The target was a DUF1990 domain-containing protein, or possibly a single domain of it. Its site was a largely helical, hydrophobic surface bordered by arginines and neighbouring strands. Every structure and binding outcome here comes from computation, and none from experiment.

Target sequence: MTSPHLDQWTLSDHNYRRSEVTAFVGSGDVVWQRVAQEVLLWKIKTASGFLVDPPGPVSPGDRVVVTARLGGLTVAEPVQVIDVVQEPGRSGFSYRTMPGHPVDGEEAFFVHRRGEEVHLTVRSLTRAASRQPWRRLFPLLLIAQWIFQRRYLRALR

Starting design, a 75-residue minibinder with four helices: MEITPEEIEKLFEGVEDGDPSANAGLVELMIAQMNGNRDILRRVLEVLERRRANDDDDDEDLEAIIKALKEELRE

The starting design served as the initial lead. It laid hydrophobic side chains against the target's Leu70, Leu137, Leu140, Ile143, Trp146 and Ile147, and acidic ones against Arg150 and Arg154. Each candidate was made from the current lead and compared with it, and every edit refers to the binder.

## Candidate 1

Leu29Phe in helix 2 and Asp61Gln in helix 4 were predicted to be neutral together. Phe29 rested on the target's Leu140, and Gln61 traded a hydrogen bond with its Ser19 for one with Gln149. The binder's Asp59 lost its salt bridge to the target's Arg150, perhaps offsetting the added packing. Neither edit was kept.

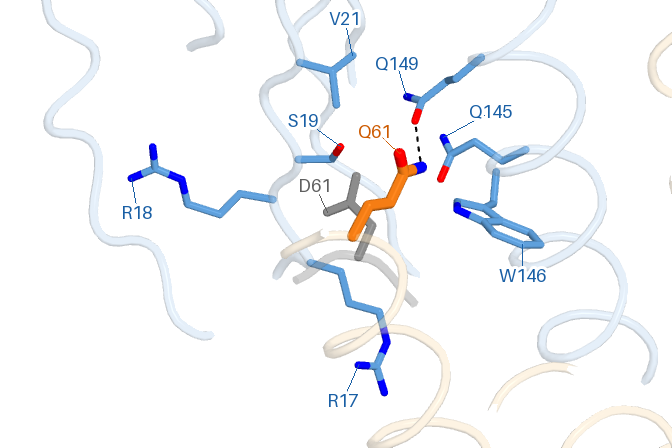
Asp61Gln near the target's Ser19, Trp146 and Gln149, with the old side chain gray, the new one orange and target residues blue. Here and below, any dashes link polar atoms that lie close in one sampled model; some don't hold up in repeat predictions, and the text doesn't count them.

## Candidate 2

With Ala24Leu and Met34Phe in helix 2 and Leu41Phe in helix 3, the modelled interaction got weaker, and the edits were dropped. Leu24 remained peripheral, while Phe41 added contact with the target's Pro139. Phe34 lost methionine's contact with the target's Leu137, possibly because a rigid ring adapts less readily than a flexible chain.

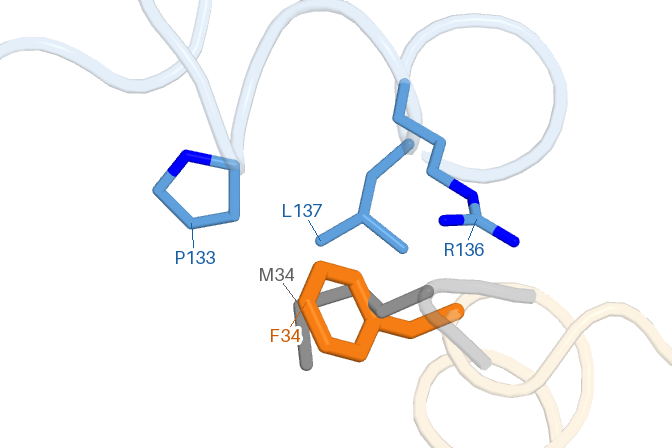
Met34Phe beside the target's Pro133, Arg136 and Leu137.

## Candidate 3

Glu16Ala in helix 1 and Asp61Ile in helix 4 were predicted to be strongly deleterious and were discarded. Ala16 could still bond through its backbone but lost the salt bridge to the target's Arg154. Ile61 replaced a hydrogen bond to the target's Ser19 with nonpolar contact. Either polar loss could have contributed.

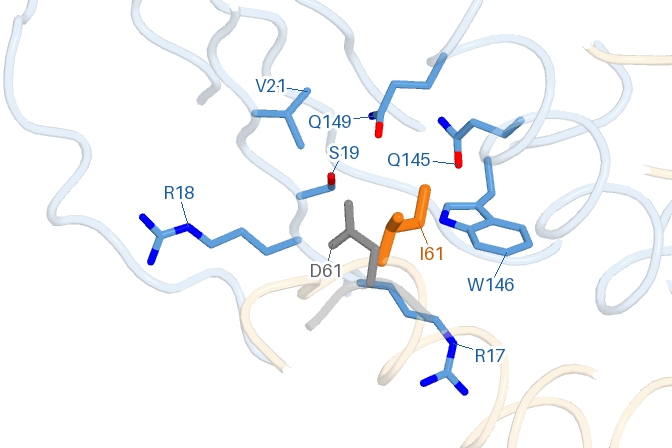
Asp61Ile near the target's Ser19, Gln145 and Trp146.

## Candidate 4

Gly18Asn, in the loop after helix 1, and Ala68Ser in helix 4 made the modelled interaction stronger. Asn18 supplied a side chain that hydrogen-bonded to the target's Arg151, as the binder's Asn23 now did too. Amide oxygens are good acceptors for arginine. Ser68 settled against the target's Pro139, so the credit could not be divided. This candidate became the current lead.

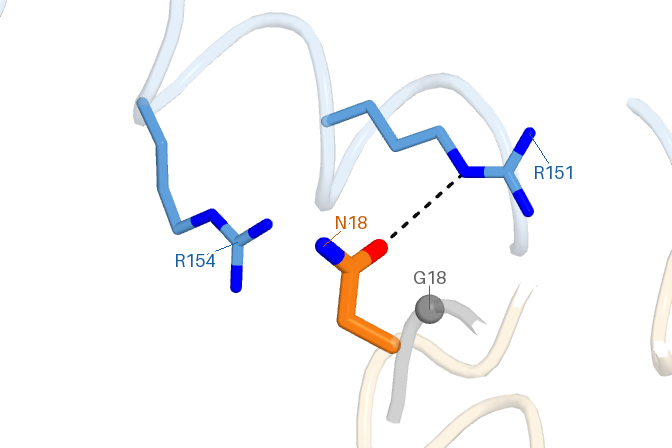
Gly18Asn near the target's Arg151 and Arg154, with the old binder superposed on the new pose.

## Candidate 5

Leu48Met in helix 3 was predicted to be beneficial and was carried forward. In the current lead, leucine had made no consistent target contact, whereas methionine reached the target's Ile143 and Trp146. Its longer, unbranched chain probably filled a hydrophobic gap.

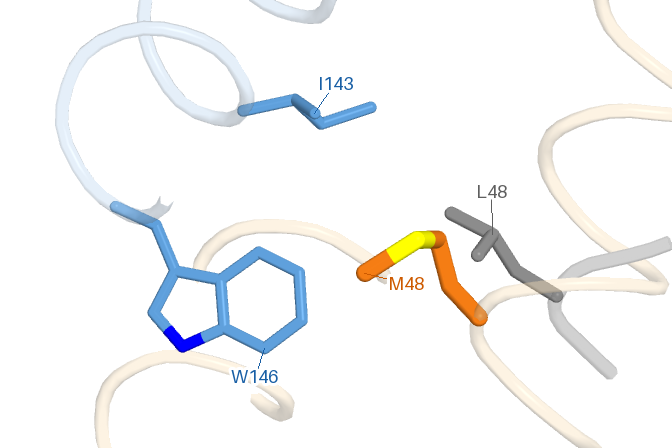
Leu48Met beside the target's Ile143 and Trp146.

## Candidate 6

Leu69Arg in helix 4 was predicted to be strongly deleterious and was rejected. Leucine had lain against the target's Pro139, but the variant could not be placed on the target with confidence. A positive charge was plausibly ill suited to this nonpolar patch, although no reliable contacts were available to show it.

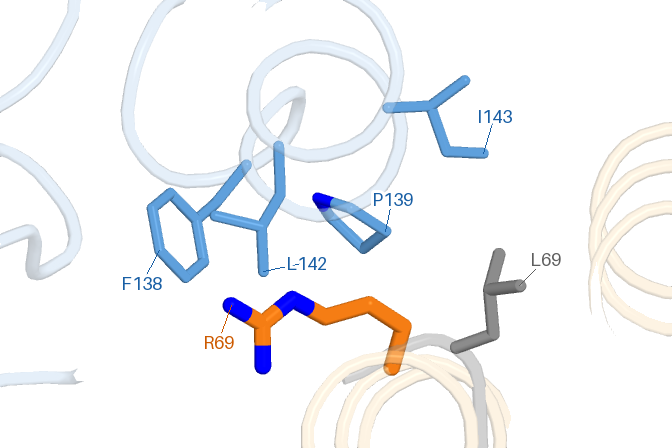
Leu69Arg near the target's Pro139, Leu142 and Ile143, with the variant superposed on the earlier pose.

## Candidate 7

The modelled interaction got stronger with Leu26Phe and Val27Gly in helix 2 and Asp61Asn in helix 4. Leu26 had only grazed the target's Ala144, whereas Phe26 covered Leu140, Ile143 and Ala144. Gly27 largely withdrew from the target's Leu70 and Leu73, and the binder's Met30 and Ile31 took up contact with Leu73. Asn61 exchanged a salt bridge with the target's Arg17 for a hydrogen bond and lost the bond to Ser19. Better hydrophobic fit was a plausible cause, though no edit was tested alone. All three entered the current lead.

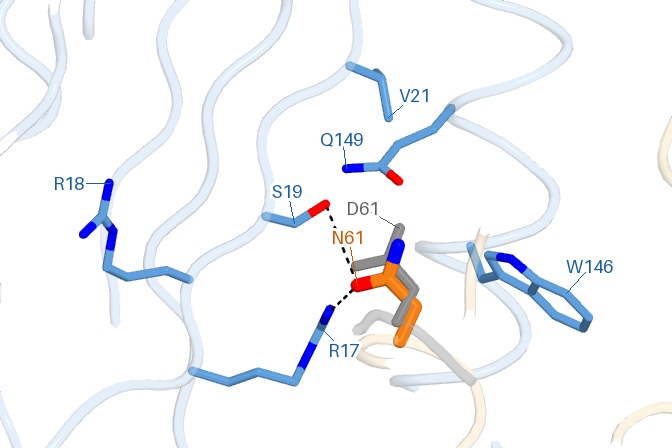
Asp61Asn near the target's Arg17, Ser19 and Trp146.

## Candidate 8

Arg51Lys in helix 3 was predicted to be neutral and was not retained. Lysine preserved the packing against the target's Trp146, and the close approach to the like-charged Arg150 disappeared. Either long side chain apparently sufficed.

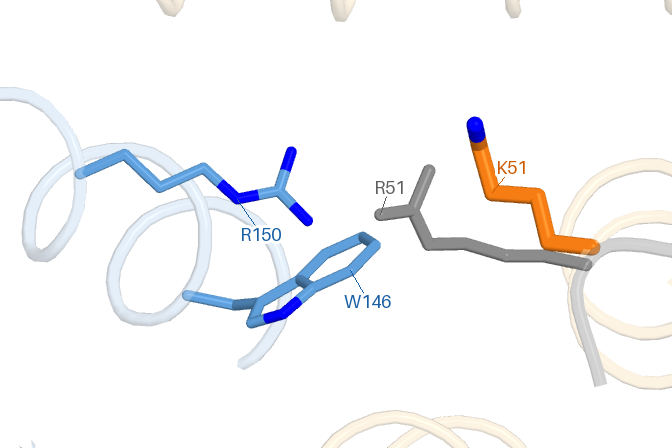
Arg51Lys near the target's Trp146 and Arg150.

## Candidate 9

Asp57Glu, in the loop before helix 4, left the modelled interaction essentially unchanged. Neither acid engaged the target consistently, so the extra methylene probably had nothing to act on. The current lead stood.

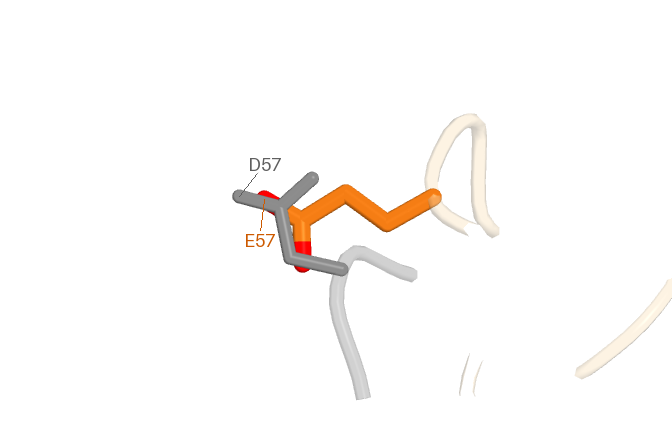
Asp57Glu, with no target residue close enough to be drawn.

## Candidate 10

Glu16Asp in helix 1, Arg51Tyr in helix 3 and Ser68Leu in helix 4 made the modelled interaction much weaker and were dropped. Glu16 had formed salt bridges with the target's Arg150 and Arg154, but the shorter aspartate reached neither. Tyr51 left the target's Trp146, and Leu68 met Leu142 in place of Pro139. The binder's Val15 and Asn18 also lost their bonds to the target's Arg151, leaving several possible causes.

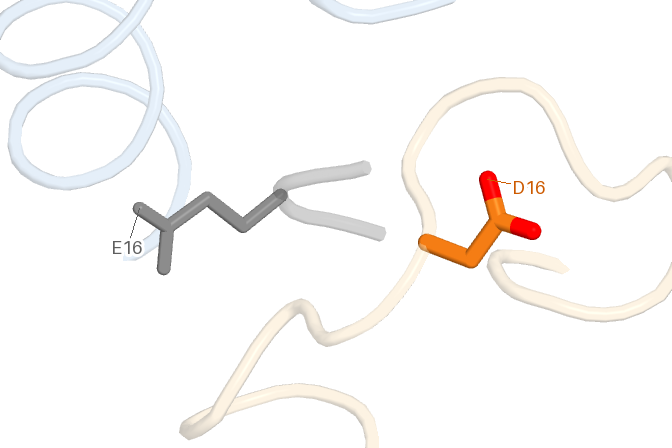
Glu16Asp, with the old binder superposed on the new pose and no target residue close enough to be drawn.

## Candidate 11

Met34Leu in helix 2, with Leu69Gln and Glu72Trp in helix 4, was predicted to be strongly deleterious. Met34 had spanned the target's Leu73, Pro133 and Leu137, but leucine kept only Leu137. Trp72 lost contact with the target's Arg136. Gln69 gained a hydrogen bond to the backbone of the target's Pro139, yet brought a polar group into hydrophobic surroundings, which may have been costly. None was kept.

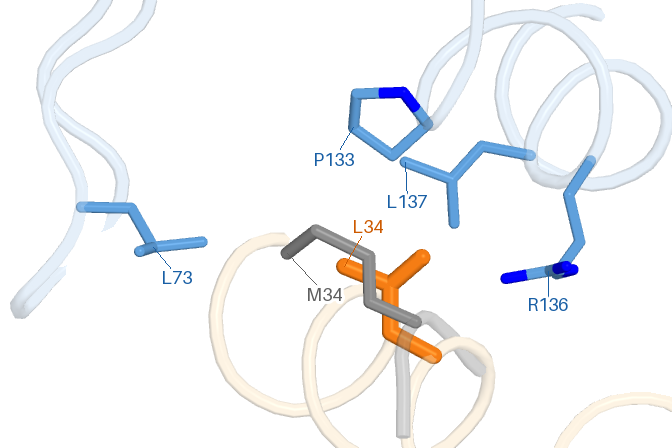
Met34Leu among the target's Leu73, Pro133 and Leu137.

## Candidate 12

Gln33Leu in helix 2, Arg51Lys in helix 3 and Glu72Ser in helix 4 were predicted to be neutral and were set aside. Leu33 gave up a hydrogen bond to the backbone of the target's Arg136 but stayed on Leu137 and Leu140. Lys51 still met the target's Trp146, while Ser72 retreated from Arg136 and Pro139. The lost contacts therefore seemed dispensable.

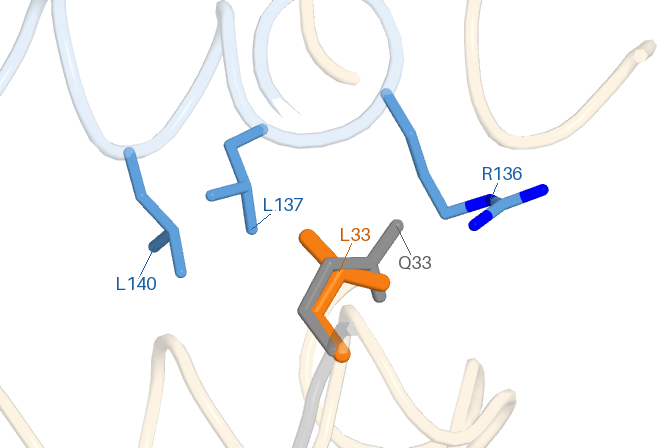
Gln33Leu beside the target's Arg136, Leu137 and Leu140.

## Candidate 13

The modelled interaction held steady with Leu62Ile in helix 4. Isoleucine made fuller contact with the target's Trp146, while the binder's Met34 slipped off the target's Leu73. These small shifts may have cancelled, and the edit was not adopted.

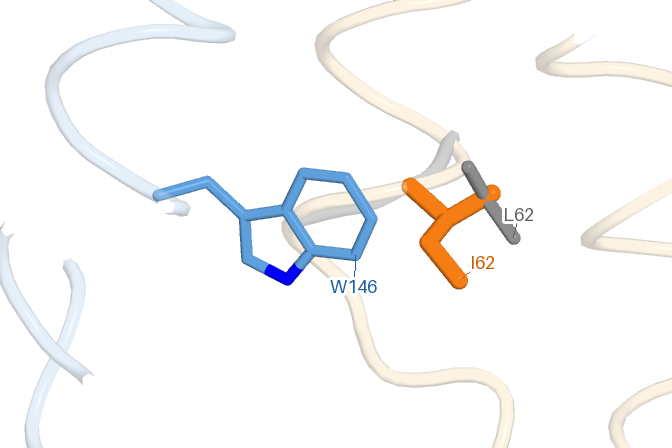
Leu62Ile beside the target's Trp146.

## Candidate 14

Leu41Val in helix 3 and the loop edits Asn18Gln and Asp58Glu were predicted to be neutral. Gln18 still lay against the target's Arg151 but redirected its hydrogen bond to the backbone of Ala47, perhaps an even trade. The shorter Val41 lost the target's Leu140, and position 58 remained out of contact. The current lead stayed.

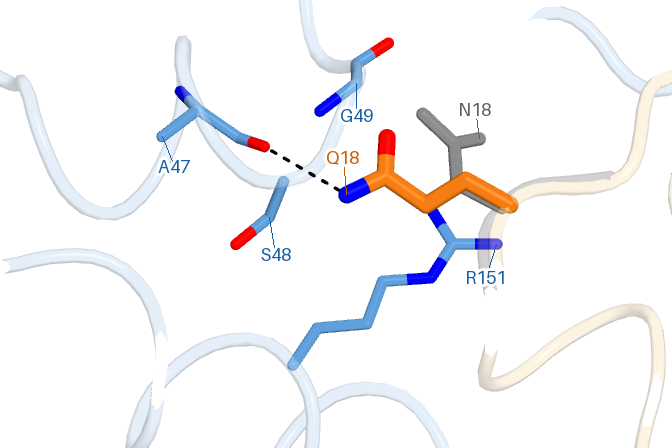
Asn18Gln near the target's Ala47, Ser48 and Arg151.

## Candidate 15

Combining Gln33Leu, Arg51Lys and Leu62Ile, in helices 2, 3 and 4 respectively, left the modelled interaction about the same. Leu33 again kept its packing without the hydrogen bond to the target's Arg136, and Lys51 and Ile62 both rested on Trp146. Edits tolerated earlier added up to no predicted gain and were not kept.

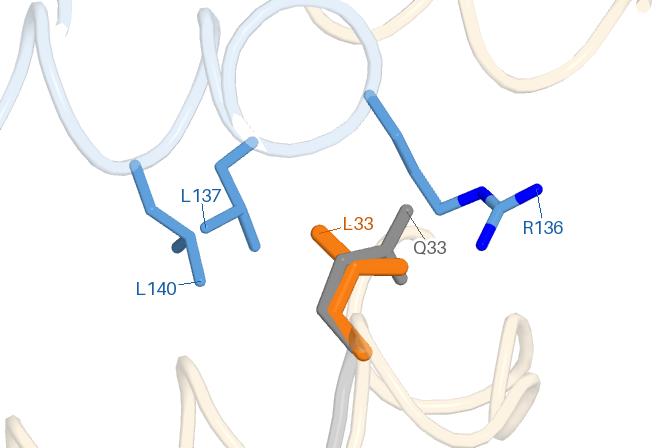
Gln33Leu against the target's Arg136, Leu137 and Leu140.

## Candidate 16

Asn23Phe in helix 2 was predicted to be deleterious and was discarded. The ring kept contact with the target's Leu70 and added Phe148, but could not replace asparagine's hydrogen bond to Arg151. The binder's Phe26 also came away from the target's Ile143. The polar bond and existing fit were apparently worth more than the added bulk.

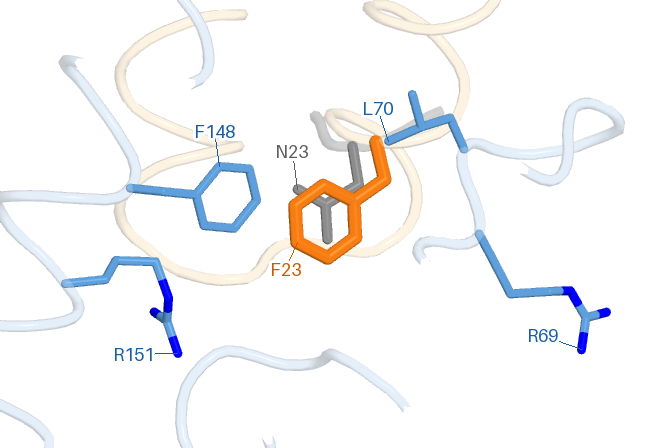
Asn23Phe near the target's Leu70, Phe148 and Arg151.

## Candidate 17

Phe26Thr and Ile31Lys in helix 2, with Glu72Lys in helix 4, made the modelled interaction weaker. Thr26 only brushed the patch that phenylalanine had covered, and Lys31 left the target's Leu73. Lys72 hydrogen-bonded to the backbone of the target's Arg135 but sat near its positive charge. Lost packing and repulsion were both plausible costs, and the current lead stood.

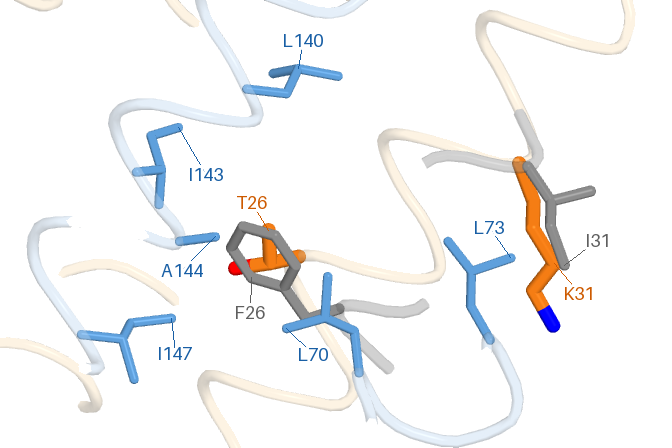
Phe26Thr and Ile31Lys near the target's Leu73, Leu140, Ile143 and Ala144.

## Candidate 18

Glu16Asp in helix 1 and Asn23Phe in helix 2 were predicted to be strongly deleterious and were rejected. Asp16 again lost the salt bridges to the target's Arg150 and Arg154, while Phe23 spread across Ile147 and Phe148 without bonding to Arg151. Because Asn23Phe alone had cost less, the comparison suggested that glutamate's length mattered as well as its charge.

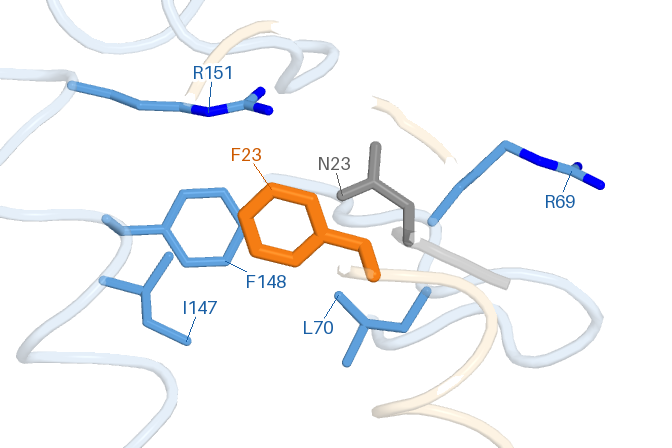
Asn23Phe near the target's Leu70, Ile147, Phe148 and Arg151.

## What the target favored

The best design was candidate 7, carrying Gly18Asn, Leu26Phe, Val27Gly, Leu48Met, Asp61Asn and Ala68Ser. Its modelled interaction was much stronger than that of the starting design, and its interface was predicted with confidence.

Final sequence: MEITPEEIEKLFEGVEDNDPSANAGFGELMIAQMNGNRDILRRVLEVMERRRANDDDDDENLEAIIKSLKEELRE

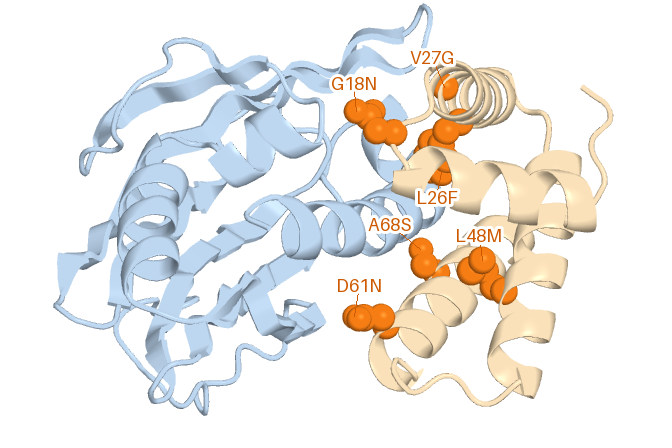
The final complex, with the target pale blue, the binder pale orange and side chains that differ from the start shown as orange spheres.

The predictions favored a hydrophobic centre. The binder's Phe12, Val15, Phe26, Met48 and Ile65 covered the target's helix from Leu140 to Ile147, with Met48 the one gain traced to a single edit. The binder's Met30, Ile31 and Met34 covered the target's Leu73 and Leu137, and nonpolar Leu69 met its Pro139.

At the rim, the predictions favored polar partners for the target's arginines: a long acid at binder position 16 for Arg150 and Arg154, and amides at 18 and 23 for Arg151. Binder positions 33, 57, 58 and 62 tolerated the edits tried, as 51 tolerated lysine.

The edits to avoid, on these predictions, were shortening Glu16, putting phenylalanine at 23 and placing arginine at 69. Replacing Met34 or shrinking Phe26 also looked unfavorable, although those edits were only tested alongside others.